# Side-chain variants of a nanobody against ClpS

The target is the ATP-dependent Clp protease adapter protein ClpS from the Terrabacteria group.

Target sequence: MSTLTVTPVLGSGVETRNQTLKPWKVIVLNDDFNTFEHVARCLLKYIPNLTPDRAWELTNQIHNEGRAIVWVGSLEQAELYHEQLKREGLTLAPLENT

Starting nanobody, numbered sequentially along the chain: QVQLVESGGGVVQPGRSLRLSCAASGFLSAVDEMGWYRQAPGKQRELVASIFEFLGLTNYADSVKGRFTISRDNSKNTMYLQMNSLKPEDTAVYYCARVIMGGRLSSPPKEYWGQGTQVTVSS

A model of the two together, with the target as the first chain:
């Protein structure tokens, strides 16, 4: 249970700051079930530091473009927000870290 | 079926006040933008005032700022335009409009208009 290998091996020394951190993306998709209001209010409720303006912009982006990235950051927080939004009935893409 | 019915128009002297009402037949969602437009003879229809409750935004045409106030009463599904210090230049047919954004996420927004109410400001 404690045998996971987590450190890459590279030339100039110890595990270092030159590992690339790939932030995880929470992506909401368009669907035929949710309303604009419900989506916008869910984003405001769960995604930190969103203004109503930004939540509305993201909601319109989902409508117009089919998807929007609503959060980018650590895996732990992305998993939390993804689950919270999914529990509200929103349609989510699988988490990704590109 | 969405209907918008304006009332409160009439003939008044310069400097007087009128209050226009726009009653909606259905529930007014916070994400439905509402507005008043006016059209004088021979002129294009122009925005007078708008309100978007979800964002807490109101907008006014420069020609009416400080004199007109838009508001909503959600318990009555009604929008108002309080018009103070009326001028002859305010003479027009006033229309209320509603853009429904509270529909399904995959659906395009829909625009609805009332039939208009005449406001005439003359001595």
């Amino acid at each position: 249970m404690s045998t996971l290998t987590v450190t890459p091996v590279l030339g100039s020394g110890v595990e270092t700051r030159n590992q690339t951190l790939k932030p995880w993306k929470v992506i909401v998709l368009n669907d035929d079930f949710n309303t604009f209001e419900h989506v916008a209010r869910c984003l405001l409720k769960y995604i930190p530091n969103l203004t109503p303006d930004r939540a509305w912009e993201l909601t319109n982006q989902i409508h117009n473009e089919g998807r929007a990235i609503v959060w980018v950051g650590s895996l732990e927080q992305a998993e939390l927000y993804h689950e919270q939004l999914k529990r509200e009935g929103l349609t989510l893409a699988p988490l990704e870290n590109t | 079926q969405v209907q918008l019915v304006e009332s409160g128009g009439g003939v008044v002297q310069p400097g007087r006040s009128l209050r226009l009402s726009c009653a909606a037949s259905g529930f007014l969602s916070a994400v439905d933008e509402m507005g008043w437009y006016r059209q004088a003879p021979g002129k294009q229809r122009e925005l007078v005032a708008s309100i978007f409750e979800f964002l807490g935004l109101t907008n006014y045409a420069d020609s009416v700022k400080g004199r007109f106030t838009i508001s909503r009463d959600n318990s009555k599904n009604t929008m108002y335009l309080q018009m103070n210090s009326l001028k002859p230049e305010d003479t027009a047919v006033y229309y209320c409009a509603r853009v429904i954004m509270g529909g399904r996420l995959s659906s395009p927004p829909k625009e609805y208009w009332g039939q208009g109410t005449q406001v005439t400001v003359s001595s």

All structures and binding outcomes described here are predicted rather than measured.

## 1. L105H

If L105H were made in the binder's CDR3, binding would probably be severely compromised relative to the starting design, the initial reference. Leucine lies among target N30, F36, V39 and I62, with backbone hydrogen bonds to target N34 and H63. The histidine variant cannot be placed reliably, but a polar ring plausibly suits this largely hydrophobic pocket poorly.

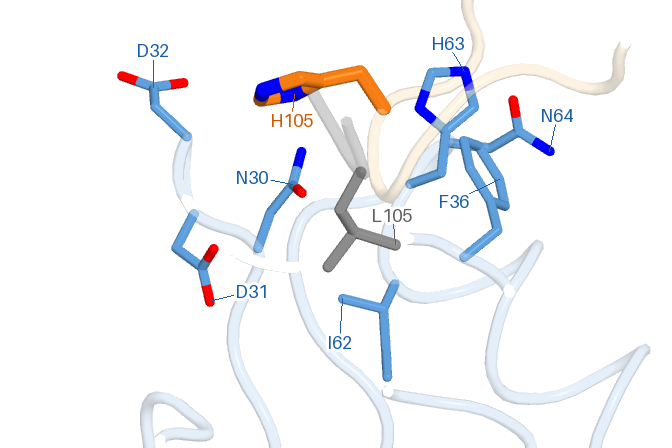
L105H overlaid on the reference pose, with the old side chain gray, the new one orange and target residues, including N30, F36, I62 and H63, blue. In every panel, a dashed line is a polar contact in that particular model; the discussion ignores those that don't recur across predictions.

## 2. L55Y and S107T

The predicted effect of L55Y with S107T is reduced target engagement. In CDR2, L55 rests against target P52 and W56, while S107 in CDR3 only grazes target F36 and H63. The variant has no dependable binding geometry, and the loss cannot be assigned to either change.

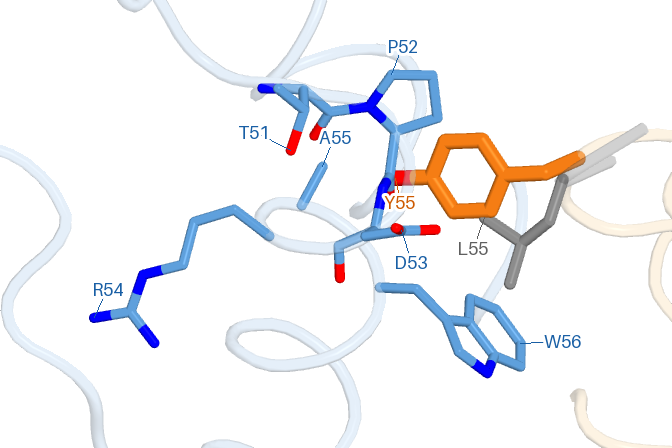
L55Y overlaid on the reference pose, near target P52, D53 and W56.

## 3. L55G and G102Q

The variant with L55G and G102Q seems, in prediction, to bind far less strongly than the reference. Glycine removes the side chain that meets target P52 and W56, and glutamine adds bulk where CDR3 skims target T35. Either could be costly, and the modelled complex is too uncertain to distinguish them.

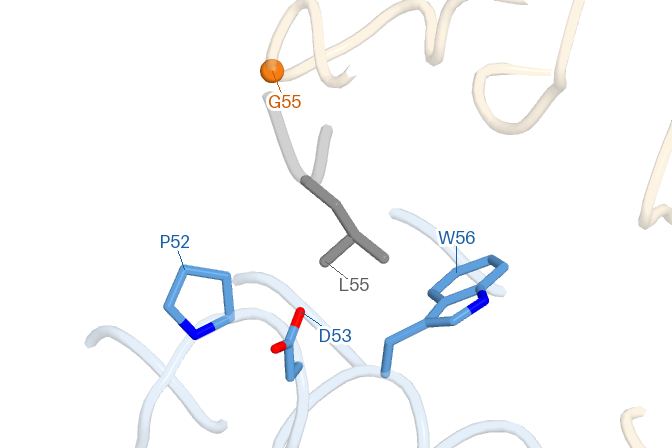
L55G overlaid on the reference pose, beside target P52, D53 and W56.

## 4. L55W

If L55W were made alone, binding would probably be compromised. No reliable placement emerges to show what replaces leucine's contacts with target P52 and W56. Together with the tyrosine and glycine variants, this suggests that a medium aliphatic side chain fits here, although only this trial isolates the position.

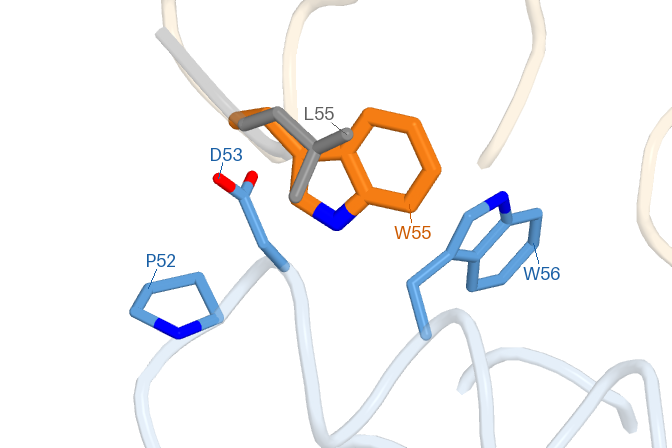
L55W overlaid on the reference pose, beside target P52, D53 and W56.

## 5. M101Y

M101Y in CDR3 improves predicted engagement, and the variant becomes the reference. Methionine contacts target W56, whereas tyrosine reaches both F36 and W56. Bridging these aromatic residues appears to outweigh the loss of binder G103's backbone hydrogen bond to target F36 and of binder L105's contact with target V39.

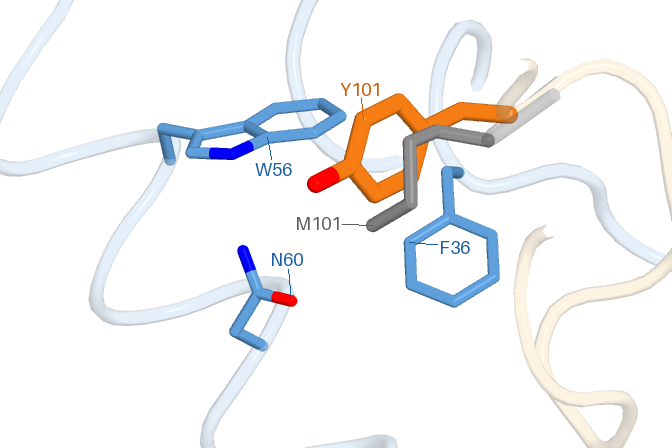
M101Y with target F36, W56 and N60.

## 6. F54Y

The F54Y variant is predicted to bind less strongly than the reference. This CDR2 phenylalanine lies against target A40, R41 and W56. Tyrosine keeps R41 and W56 but loses A40, perhaps because accommodating its hydroxyl shifts the ring. A new contact between binder P109 and target F36 apparently does not compensate.

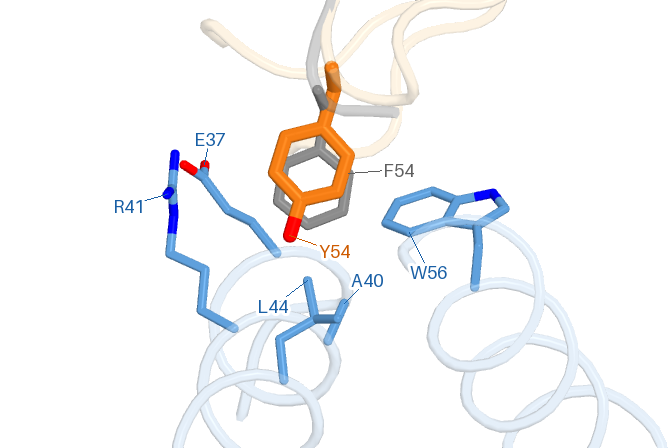
F54Y with target E37, A40, R41, L44 and W56.

## 7. Y101S

With Y101S, binding would probably be much weaker. Serine still touches target F36 but no longer reaches W56, and binder R104 stops resting on target D32. The contacts lost in trial 5 return, which suggests that they matter less than a side chain large enough to cover target W56.

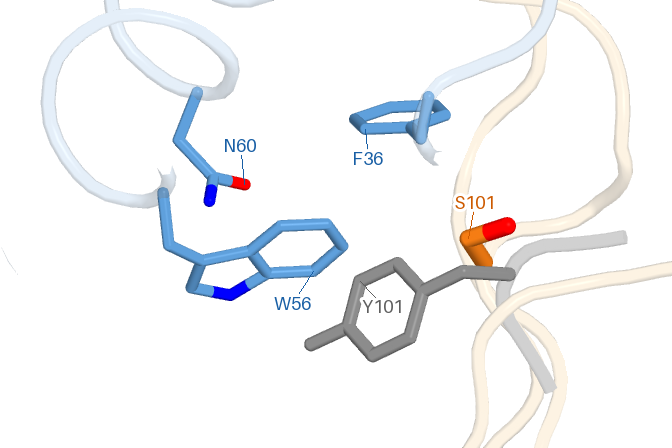
Y101S with target F36, W56 and N60.

## 8. L105I

The computed effect of L105I is improved engagement, and the change joins M101Y in the reference. Isoleucine preserves leucine's backbone hydrogen bonds and its contacts with target F36 and I62, while trading N30 for close contact with D31, N34, V39 and H63. Neighbouring binder S106 also gains hydrogen bonds to target N30 and the D31 backbone. Branching nearer the backbone may fit the pocket better while keeping the hydrophobic character that histidine lacks.

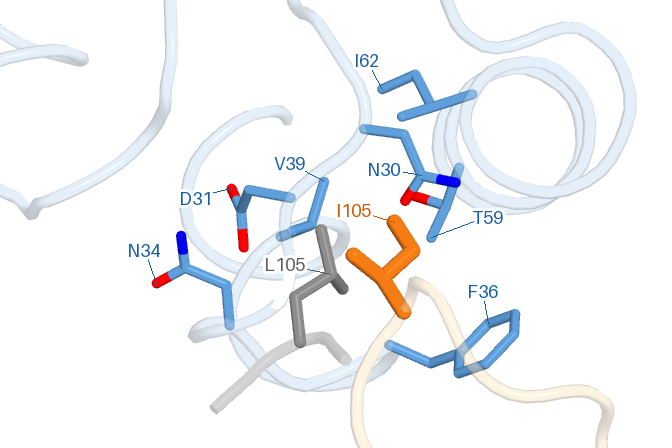
L105I with target N30, D31, N34, F36, V39 and I62.

## 9. V31S and F52I

The variant combining V31S and F52I is predicted to bind more strongly than the reference, and both changes are carried forward. In CDR1, valine contacts target E37 and W56, whereas serine merely brushes E37. In CDR2, isoleucine retains phenylalanine's contact with target W56. Binder F54, L57 and P109 gain contacts with target E37, D53 and H63, respectively. Smaller side chains may let the loops settle closer, but neither change can be credited alone.

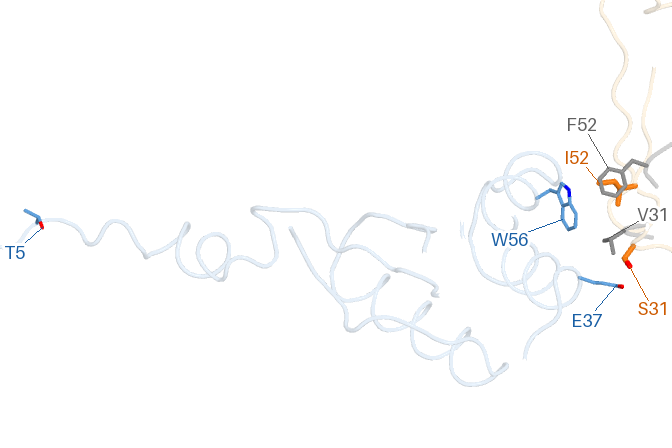
V31S and F52I with target T5, E37 and W56.

## 10. S107A

If S107A were made, binding would probably be about the same, so the reference stands. Serine and alanine both make only glancing contact with target F36 and H63, suggesting that the hydroxyl contributes little.

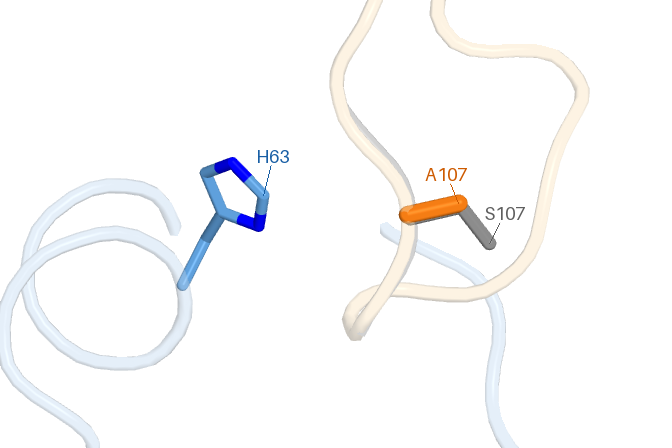
S107A beside target H63.

## 11. P108S

P108S leaves predicted engagement comparable to the reference and is not retained. Either residue sits at the fringe of target H63, and proline's rigidity seems dispensable at this point in CDR3.

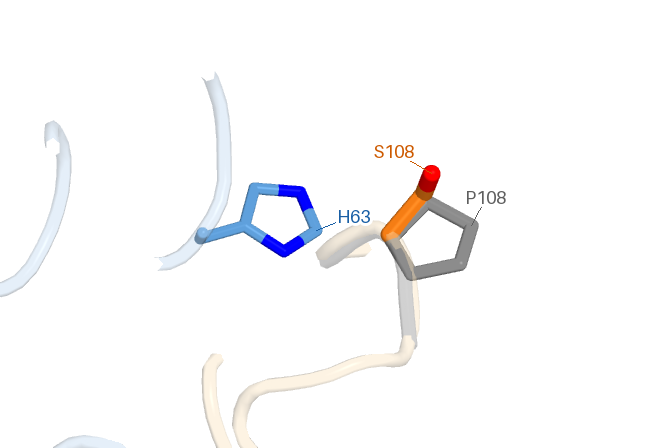
P108S beside target H63.

## 12. R104K

The R104K variant is expected to bind about as strongly as the reference, which keeps arginine. Lysine lies along target D32 and F33 as arginine does, but lacks its hydrogen bond to the D32 backbone. A long, positively charged side chain may be sufficient beside this acidic loop.

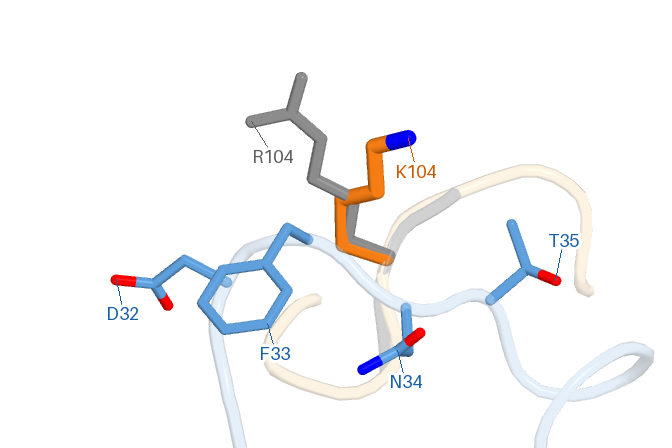
R104K with target D32, F33, N34 and T35.

## 13. Y101V

Were Y101V introduced, binding would probably weaken. Valine retains side-chain contact with target W56 but not F36, while binder F54 loses target W56 and binder R104 loses target F33. New hydrogen bonds link binder S31 and the V101 backbone to target E37, and binder G103 to target F36. They apparently cannot replace a ring that spans both aromatic residues.

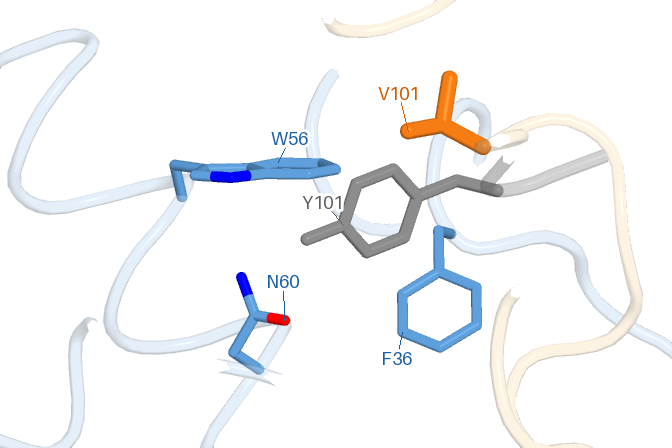
Y101V with target F36, W56 and N60.

## 14. I52W

The modelled effect of I52W is greatly reduced engagement. Tryptophan still meets target W56, but binder F54 loses that residue, and binder R104 and I105 lose packing against target D32 and D31, respectively. Hydrogen bonds form from binder S31 and Y101 to target E37 and from binder G103 to target F36. The bulky indole plausibly crowds the interface and displaces its neighbours.

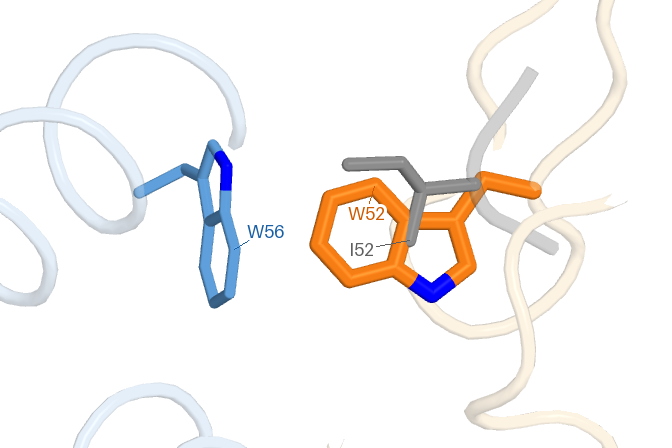
I52W beside target W56.

## 15. S106R

The S106R variant appears, as modelled, to bind less strongly than the reference. Arginine keeps the main-chain hydrogen bonds to target N30 and D31 and forms a salt bridge with D32. However, it gives up serine's side-chain hydrogen bonds to target D32 and the D31 backbone. A small, well-placed hydroxyl seems to suit this loop better than a complementary charge.

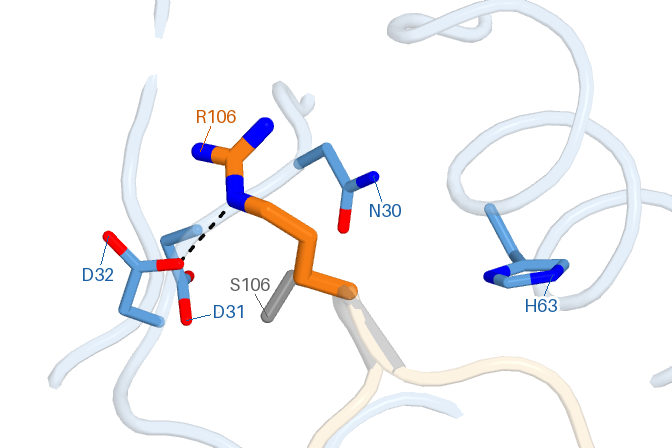
S106R with target N30, D31, D32 and H63.

## 16. L57V and S106M

If L57V and S106M were made together, binding would probably be severely compromised. Valine in CDR2 adds target P52 to leucine's contact with D53. Methionine lies against target N30, D31 and D32, but of serine's hydrogen bonds it keeps only the main-chain link to D31. Losing these polar contacts is a plausible cause, consistent with trial 15, although L57V may contribute.

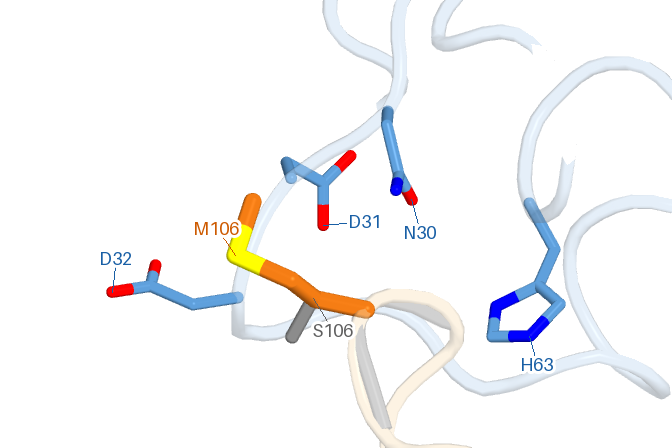
S106M with target N30, D31, D32 and H63.

## The highest-ranked design

The best design in the series is that of trial 9. It carries V31S, F52I, M101Y and L105I, has a confidently modelled interface, and is predicted to bind far better than the start.

Final sequence: QVQLVESGGGVVQPGRSLRLSCAASGFLSASDEMGWYRQAPGKQRELVASIIEFLGLTNYADSVKGRFTISRDNSKNTMYLQMNSLKPEDTAVYYCARVIYGGRISSPPKEYWGQGTQVTVSS

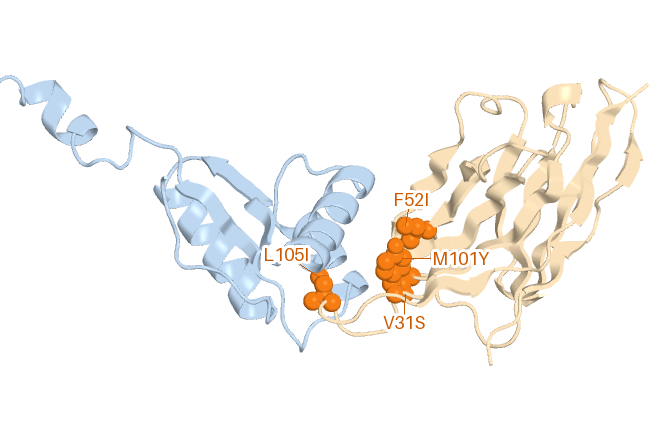
The whole final complex, with the target pale blue, the binder pale orange and the side chains that differ from the start as orange spheres.

## What ClpS wants from a binder

The predictions favor closely fitted hydrophobic cover of the target's helices, especially around W56. In CDR2, this means phenylalanine at binder position 54 and leucine at 55, with L57 adding contact to target D53. Isoleucine at 52 is favored in combination with serine at 31. In CDR3, the preferred residues are tyrosine at 101, spanning target F36 and W56, and isoleucine at 105, filling the pocket lined by target F36, V39 and I62.

Along the target loop from N30 to N34, the predictions favor backbone hydrogen bonds from binder positions 105 and 106, together with a small hydroxyl side chain at 106. Arginine and lysine serve similarly at 104, and the peripheral positions 107 and 108 tolerate the small replacements tried.

The predictions argue against tryptophan at binder position 52 or 55, an added hydroxyl at 54, small residues at 101, histidine at 105 and long side chains at 106. An extra hydrogen bond or salt bridge is no assurance of better predicted binding when it comes at the expense of existing fit.